# Designing a minibinder against a DJ-1/PfpI domain-containing protein

The target is a DJ-1/PfpI domain-containing protein from Protostomia.

Target sequence: MTKQALIILAEGAEEMEAVITIDTLRRGGIDVVVAGLAGKEVVKCSRMVSILPDTSLEEAQKNSLYDVVILPGGLKGAELLSESQLVGQILKQHEKEGKIVAAICAAPIAFKSHGIASGKSITSYPSMKERLVDTYQYNDGDRVVVDGNVTTSRGPGTAFEFALSLVEQLVGKEVADSLVSQMILKI

Starting binder sequence: QKFKILEARLREWEDFNGRPEYYLYVFYENEDGTFGEKYFHVEGDASPEEKAAFVKASKAIVEAVKQ

Co-folded model of the target and the binder:
Amino acid sequence: MTKQALIILAEGAEEMEAVITIDTLRRGGIDVVVAGLAGKEVVKCSRMVSILPDTSLEEAQKNSLYDVVILPGGLKGAELLSESQLVGQILKQHEKEGKIVAAICAAPIAFKSHGIASGKSITSYPSMKERLVDTYQYNDGDRVVVDGNVTTSRGPGTAFEFALSLVEQLVGKEVADSLVSQMILKI
Amino acid sequence: QKFKILEARLREWEDFNGRPEYYLYVFYENEDGTFGEKYFHVEGDASPEEKAAFVKASKAIVEAVKQ
Repeated sequence: MTKQALIILAEGAEEMEAVITIDTLRRGGIDVVVAGLAGKEVVKCSRMVSILPDTSLEEAQKNSLYDVVILPGGLKGAELLSESQLVGQILKQHEKEGKIVAAICAAPIAFKSHGIASGKSITSYPSMKERLVDTYQYNDGDRVVVDGNVTTSRGPGTAFEFALSLVEQLVGKEVADSLVSQMILKI
Repeated sequence: QKFKILEARLREWEDFNGRPEYYLYVFYENEDGTFGEKYFHVEGDASPEEKAAFVKASKAIVEAVKQ
């Protein structure tokens, strides 16, 4: 049974985090749906890379459930994800059903905005810490933090580790380990 | 075709070059009871006239939804 991932791509998303996560998960045999927050239109990312999503979030949410819902960073992108009621509904549904909810860099602020994972251990981009410590057990010692069905990481420099953690959780350690040599990663 | 707008918000951001750009967020309920959302956007390099028209129309929508 093929695992399914939803990645929600908003204007201003961190393109390294988005693309590395998509690429790594697909190499791991995971079916990744790239859903545009604003629709099917091209998304202009934080450093002006343009990405054409697979579909709109409105269309993507018509599936029953994904095995993981993934929020890439980028401050503007994270703020838009935080302000979207549809994102909130999707995150709450998946959390309630015990599916993985994952956010990297600035994106964990969207978990707070939508009441996701309260009290869990998380990390984020360092400058977001002050916004998160009143709600979460903040961990700035680890590059990827997994607490039950919640996975968070710190920024573009941890994106491979973030994605490999998700591959391990979804399809196993052997698959995740094989990707390290396949992708010539030094981690 | 029929939908009910539940929320609308106008947001200002700066583009990569520091120019103001605007987003109108609309959250709505479809006829079949499912929810959707749309973002409408005027780019930072749009003319002052385009930005003013976008902001004026957006504010009217936000006010209409508040009723």

All structures and binding outcomes here are computed predictions, not laboratory measurements.

## Glu7His/Glu21Trp

What happens when glutamates on the binder's first and second strands become histidine and tryptophan? The variant is predicted to bind far more weakly and is discarded. In the parent sequence, Glu7 hydrogen-bonds to target Gln85, and Glu21 forms a salt bridge with target Lys76. The variant cannot be placed reliably on the target, and neither mutation can be blamed alone.

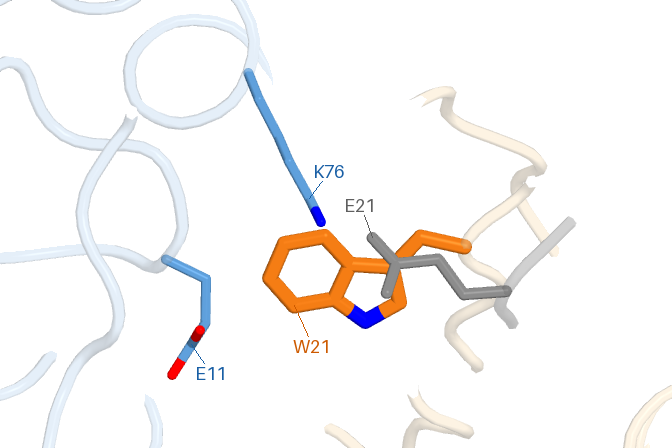
Glu21Trp, with the old side chain gray, the new one orange, and target Glu11 and Lys76 blue. Only one of the repeated predictions is pictured each time, with dashes for its possible hydrogen bonds; the description keeps to bonds found in a majority of the models.

## Tyr39Trp

Does a larger aromatic side chain suit the binder's third strand? Computed binding goes up, and Tyr39Trp enters the parent sequence. Tyrosine rests against target Leu37 and Ala38 and hydrogen-bonds to the Leu80 backbone. Tryptophan gives up that bond but covers Leu37, Ala38, Leu80 and Ser84, suggesting that coverage matters more on this largely nonpolar patch.

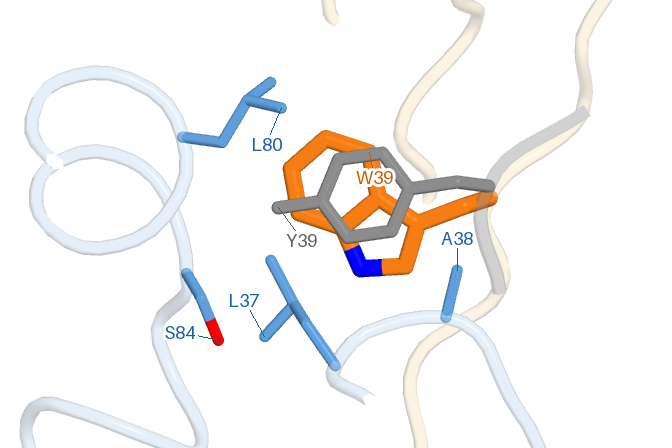
Tyr39Trp with target Leu37, Ala38, Leu80 and Ser84.

## Glu37Lys

What does reversing a charge on the same strand do? The modelled interface deteriorates sharply, so glutamate stays. Binder Glu37 hydrogen-bonds to target Ser84 and the Leu86 backbone while lying against Leu86. Lysine's side chain cannot accept hydrogen bonds, which may explain why no dependable bound arrangement emerges.

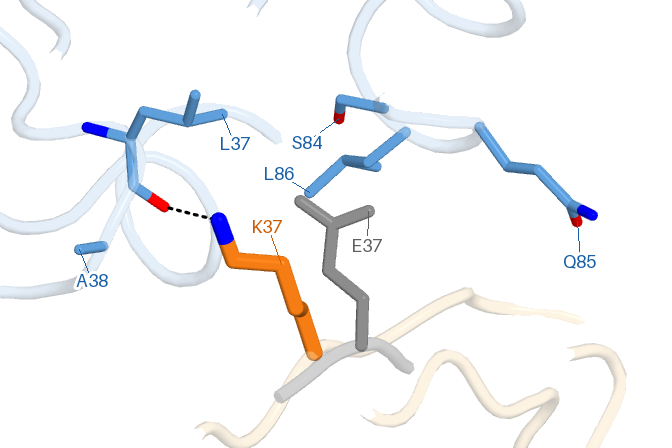
Glu37Lys with target Leu37, Ala38, Ser84, Gln85 and Leu86.

## Tyr28Val/Glu37Gln

How does a neutral amide fare there, together with valine on the second strand? This variant scores below the parent sequence and is dropped. Valine loses Tyr28's marginal contact with target Glu58. Gln37 still bonds to target Ser84, but its backbone partner switches from Leu86 to Leu37, and binder Trp39 loses touch with Ser84. Rearranged bonding is a plausible cause, though the valine may contribute.

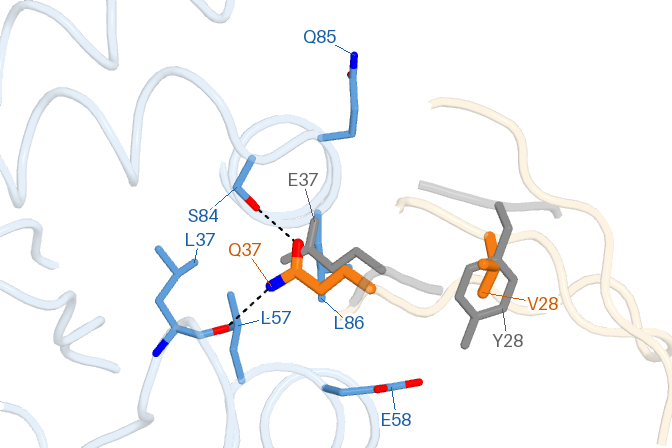
Tyr28Val/Glu37Gln with target residues including Leu37, Glu58, Ser84 and Leu86.

## Phe16Tyr/Asn17Tyr

What if adjacent residues in a binder loop both become tyrosine? The pair is expected to enhance affinity, and both are carried forward. Phe16 contacts only target Met48, whereas Tyr16 also reaches Arg47. Elsewhere, binder Glu37 gains a hydrogen bond to the target's Gln85 backbone. Position 17 makes no lasting contact before or after, but an indirect contribution remains possible.

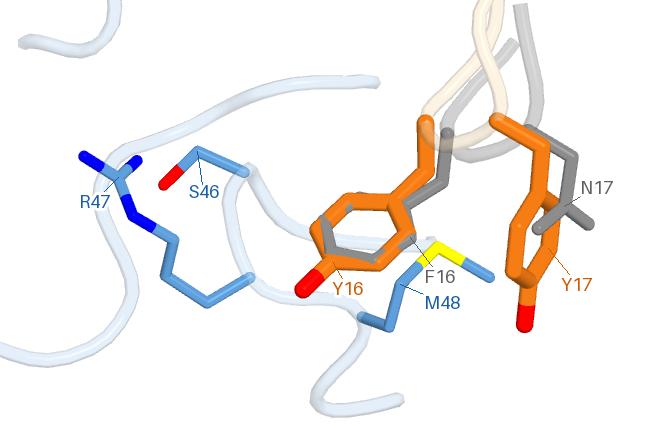
Phe16Tyr/Asn17Tyr with target Ser46, Arg47 and Met48.

## Arg9Tyr/Trp13Asn

Suppose the first strand gains an aromatic residue at one position and loses one at another: what follows? Computed binding drops steeply, and neither mutation is kept. In the parent sequence, Arg9 leans on target Glu83 and bonds to its backbone, while Trp13 lies against target Lys76 and Glu79. Losing either support could matter, but the variant's placement is too uncertain to tell.

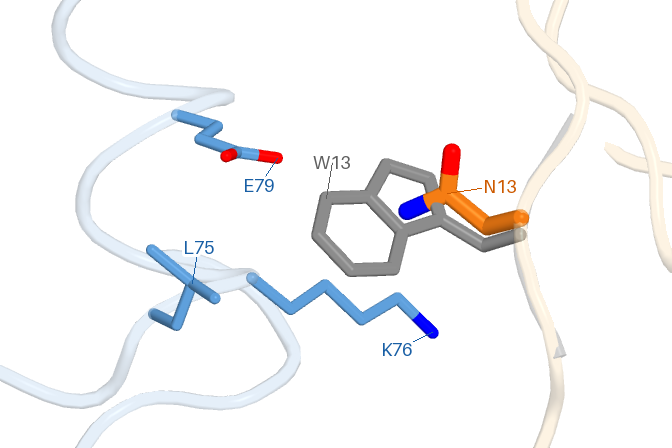
Trp13Asn with target Leu75, Lys76 and Glu79.

## Glu7Asp/Glu37Arg

How does a shorter acid on the first strand combine with arginine on the third? The variant scores far below the parent sequence and is set aside. No trustworthy complex shows what becomes of Glu7's hydrogen bond to target Gln85, or Glu37's to Ser84 and the Gln85 and Leu86 backbone. The resemblance to Glu37Lys suggests that positive charge is unwelcome here, although Asp7 is not tested alone.

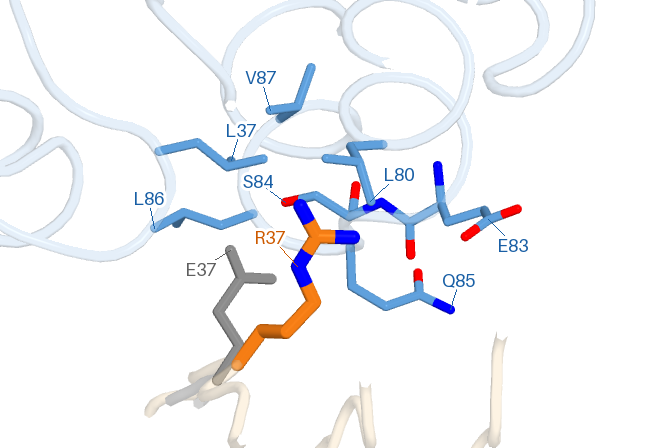
Glu37Arg overlaid on the earlier design's pose, with target residues including Ser84, Gln85 and Leu86.

## Glu7Leu/Tyr25His

What about leucine on the first strand with histidine on the second? Together they are expected to reduce affinity, so the parent sequence stands. Leu7 only grazes target Gln85, Glu7's bonding partner. Tyr25 lies against target Ser84 and Gln85 and bonds to the latter's backbone, whereas the smaller histidine merely brushes Glu83 and Ser84. Binder Arg9 also loses hold of Glu83. New links from binder Tyr28 and Lys38 to target Glu58 apparently do not compensate.

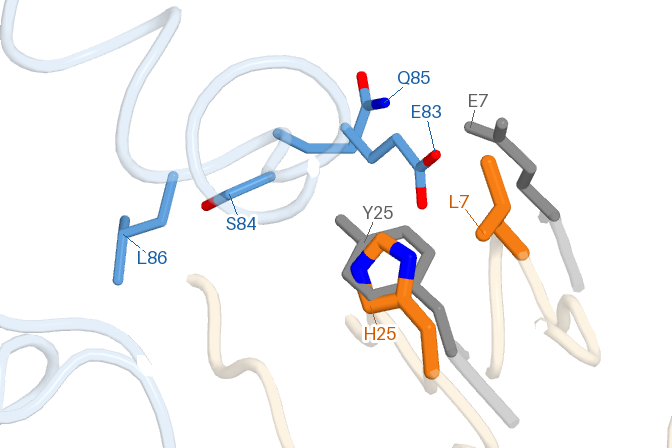
Glu7Leu/Tyr25His with target Glu83, Ser84, Gln85 and Leu86.

## Arg11Tyr

Can tyrosine stand in for a first-strand arginine? Computed binding is about the same, and arginine is retained. Its salt bridges with target Glu79 and Glu83 give way to hydrogen bonding and packing against Glu83. Binder Arg9 picks up a salt bridge to Glu83, which may offset the loss.

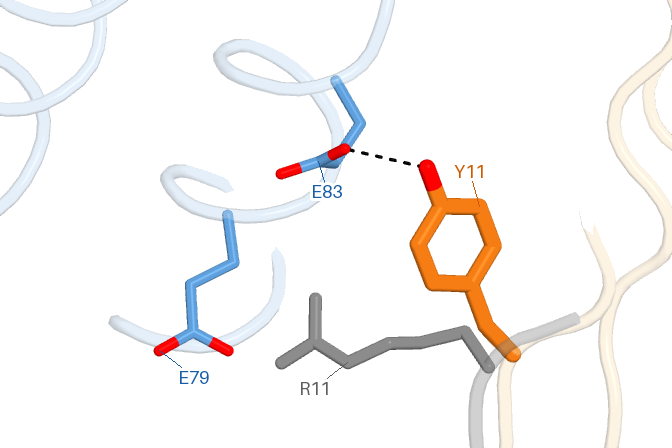
Arg11Tyr with target Glu79 and Glu83.

## Trp39Arg

What if the third strand's tryptophan becomes arginine? The binder is predicted to bind more weakly, so Trp39 remains. Arg39 forms a salt bridge with target Glu11 and a backbone hydrogen bond with Ala38, but abandons Leu37, Leu80 and Ser84. Binder Tyr23 also loses its bond to target Lys76. Again, broad aromatic coverage seems more useful here than added polar interactions.

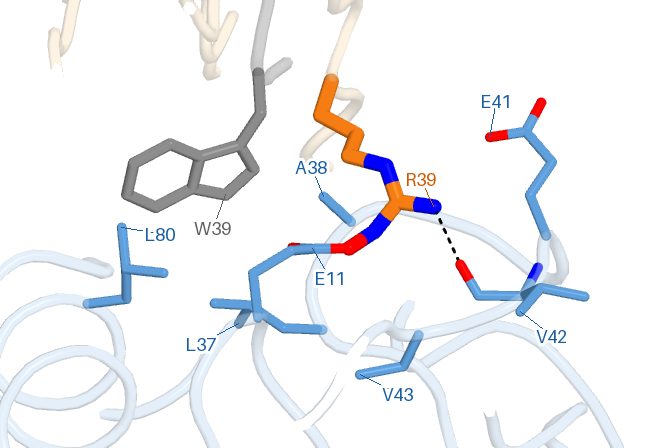
Trp39Arg with target residues including Glu11, Leu37, Ala38 and Leu80.

## Glu7Met

How does methionine fare at binder position 7? The variant scores roughly level with the parent sequence and is not adopted. Methionine rests against target Gln85 instead of hydrogen-bonding to it, suggesting that this bond is replaceable. Binder Arg9's bond to the target's Glu83 backbone and Arg11's salt bridge to Glu79 also disappear, without evident net cost.

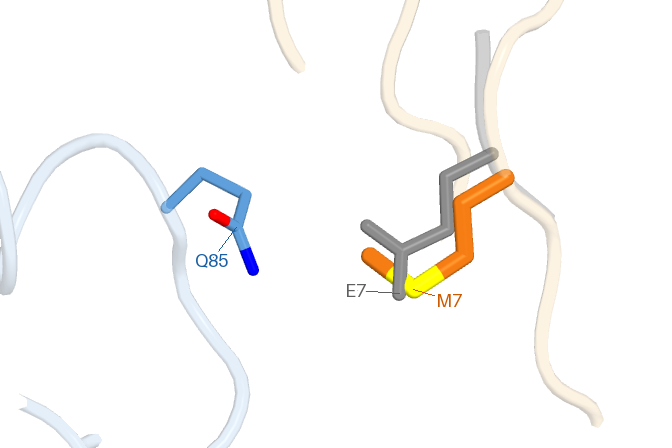
Glu7Met with target Gln85.

## Tyr16Leu

Does leucine serve in place of a loop tyrosine? The modelled interface deteriorates, and Tyr16 is kept. Leucine maintains contact with target Met48 but not Arg47, and binder Glu37 loses its bond to the target's Gln85 backbone. Tyrosine's longer reach probably helps it span the target loop.

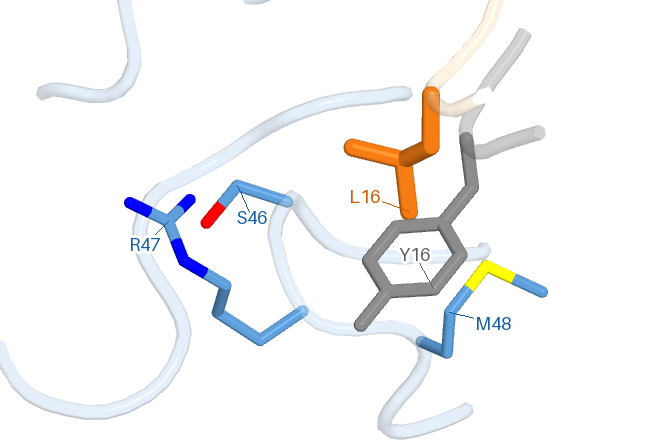
Tyr16Leu with target Ser46, Arg47 and Met48.

## Glu37Asp

What happens if binder position 37 keeps its charge but shortens by one carbon? Computed binding goes down, leaving glutamate in place. Aspartate still bonds to target Ser84 and the Leu86 backbone, but loses the Gln85 backbone bond and the packing against Leu86. Binder Trp39 also slips off target Ala38 and Ser84. Length appears to matter as well as charge.

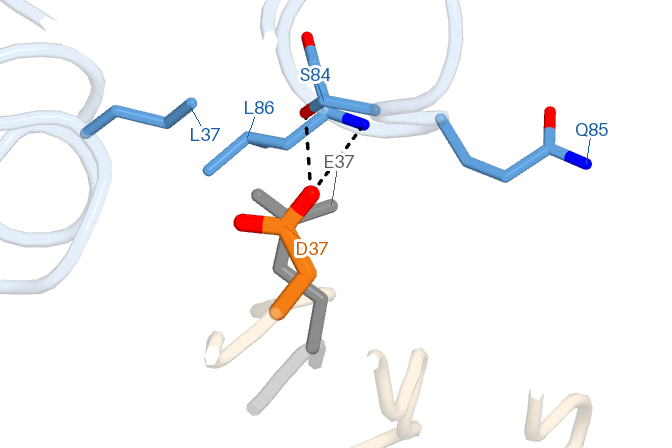
Glu37Asp with target Leu37, Ser84, Gln85 and Leu86.

## Trp13Phe

Does a smaller aromatic side chain suit the first strand? The variant is predicted to bind more tightly and becomes the parent sequence. Phenylalanine preserves tryptophan's contacts with target Lys76 and Glu79 and adds Leu80. The compact ring may settle more easily against this helix, where the leucine and the carbon stems of charged side chains offer nonpolar surface.

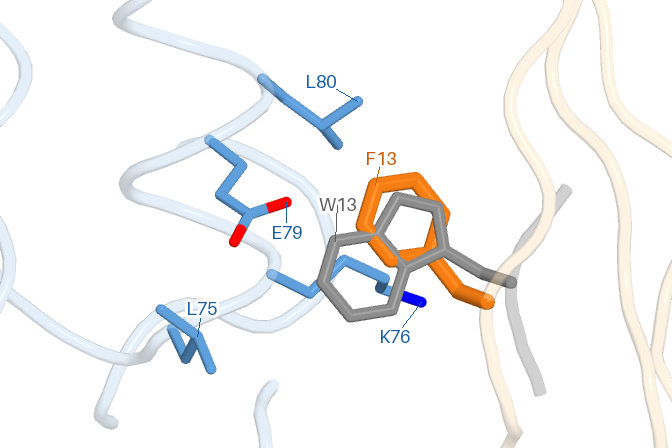
Trp13Phe with target Leu75, Lys76, Glu79 and Leu80.

## Glu7Ile/Gly36Ser

What comes of isoleucine on the first strand with serine on the third? The modelled interface improves, and both mutations are kept. Ile7 trades the hydrogen bond to target Gln85 for packing against it, and binder Tyr25 also gains packing there. Ser36 skims target Glu58, whereas glycine has no persistent contact. A closer fit around Gln85 may explain the gain, but neither mutation is tested alone.

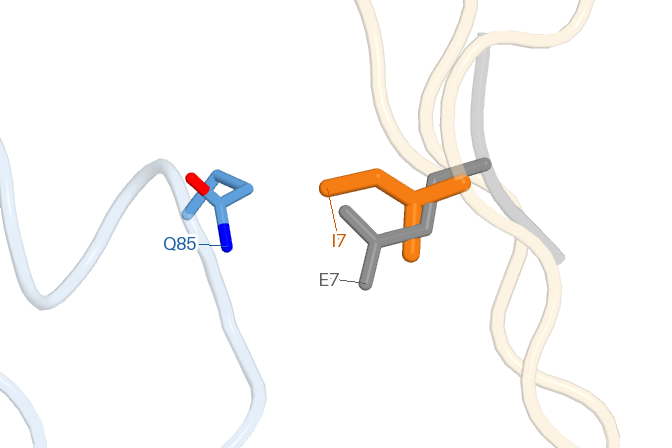
Glu7Ile with target Gln85.

## Asp45Ser

Does removing a charge from a binder loop matter? Predicted affinity is essentially unchanged, and Asp45 stays. Neither side chain engages the target consistently, which fits that result, although binder Arg11 loses its packing against target Glu83.

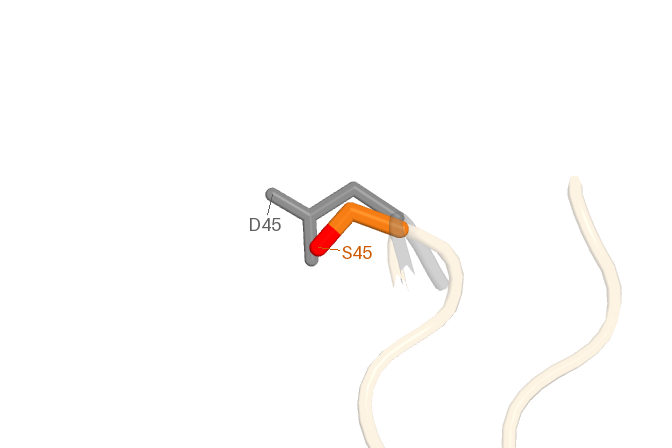
Asp45Ser, with no target residue near enough to draw.

## The final design and what the predictions favor

The best design carries Glu7Ile/Trp13Phe/Phe16Tyr/Asn17Tyr/Gly36Ser/Tyr39Trp. It is predicted to bind far more tightly than the starting binder, and its interface is modelled with confidence.

Final sequence: QKFKILIARLREFEDYYGRPEYYLYVFYENEDGTFSEKWFHVEGDASPEEKAAFVKASKAIVEAVKQ

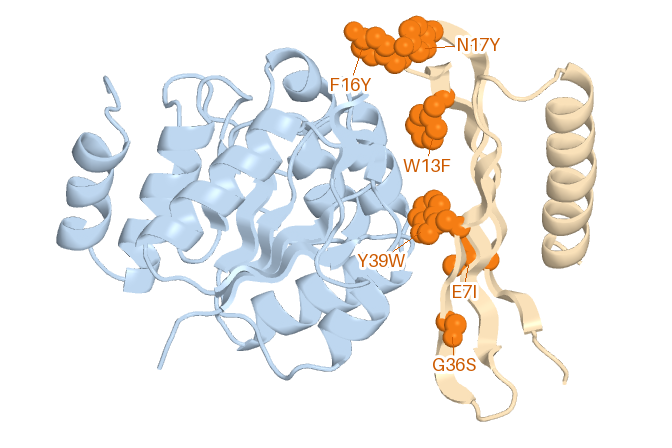
The final complex, with the target pale blue, the binder pale orange and the mutated side chains as orange spheres.

The predictions favor aromatic side chains sized to their sites: tryptophan at binder position 39 over target Leu37, Ala38, Leu80 and Ser84, phenylalanine at 13 against Lys76, Glu79 and Leu80, and tyrosine at 16 across Arg47 and Met48. At binder position 37 they favor glutamate, which reaches target Ser84 and the Gln85 and Leu86 backbone. Target Gln85 accepts a nonpolar neighbor at binder position 7, alongside binder Tyr25 and Phe27.

The final model also pairs binder Arg11 with target Glu79 and Glu83, though tyrosine does about as well. Binder Glu21 and Tyr23 engage target Lys76, and binder Glu43 meets target Lys44, but no variant isolates their value.

Above all, the predictions argue against positive charge at binder position 37. They also disfavor shortening that glutamate, or exchanging the rings at 16 and 39 for leucine and arginine, respectively. Trp21, Tyr9, Asn13, His25 and Gln37 warrant caution too, although the evidence against them comes only from paired mutations.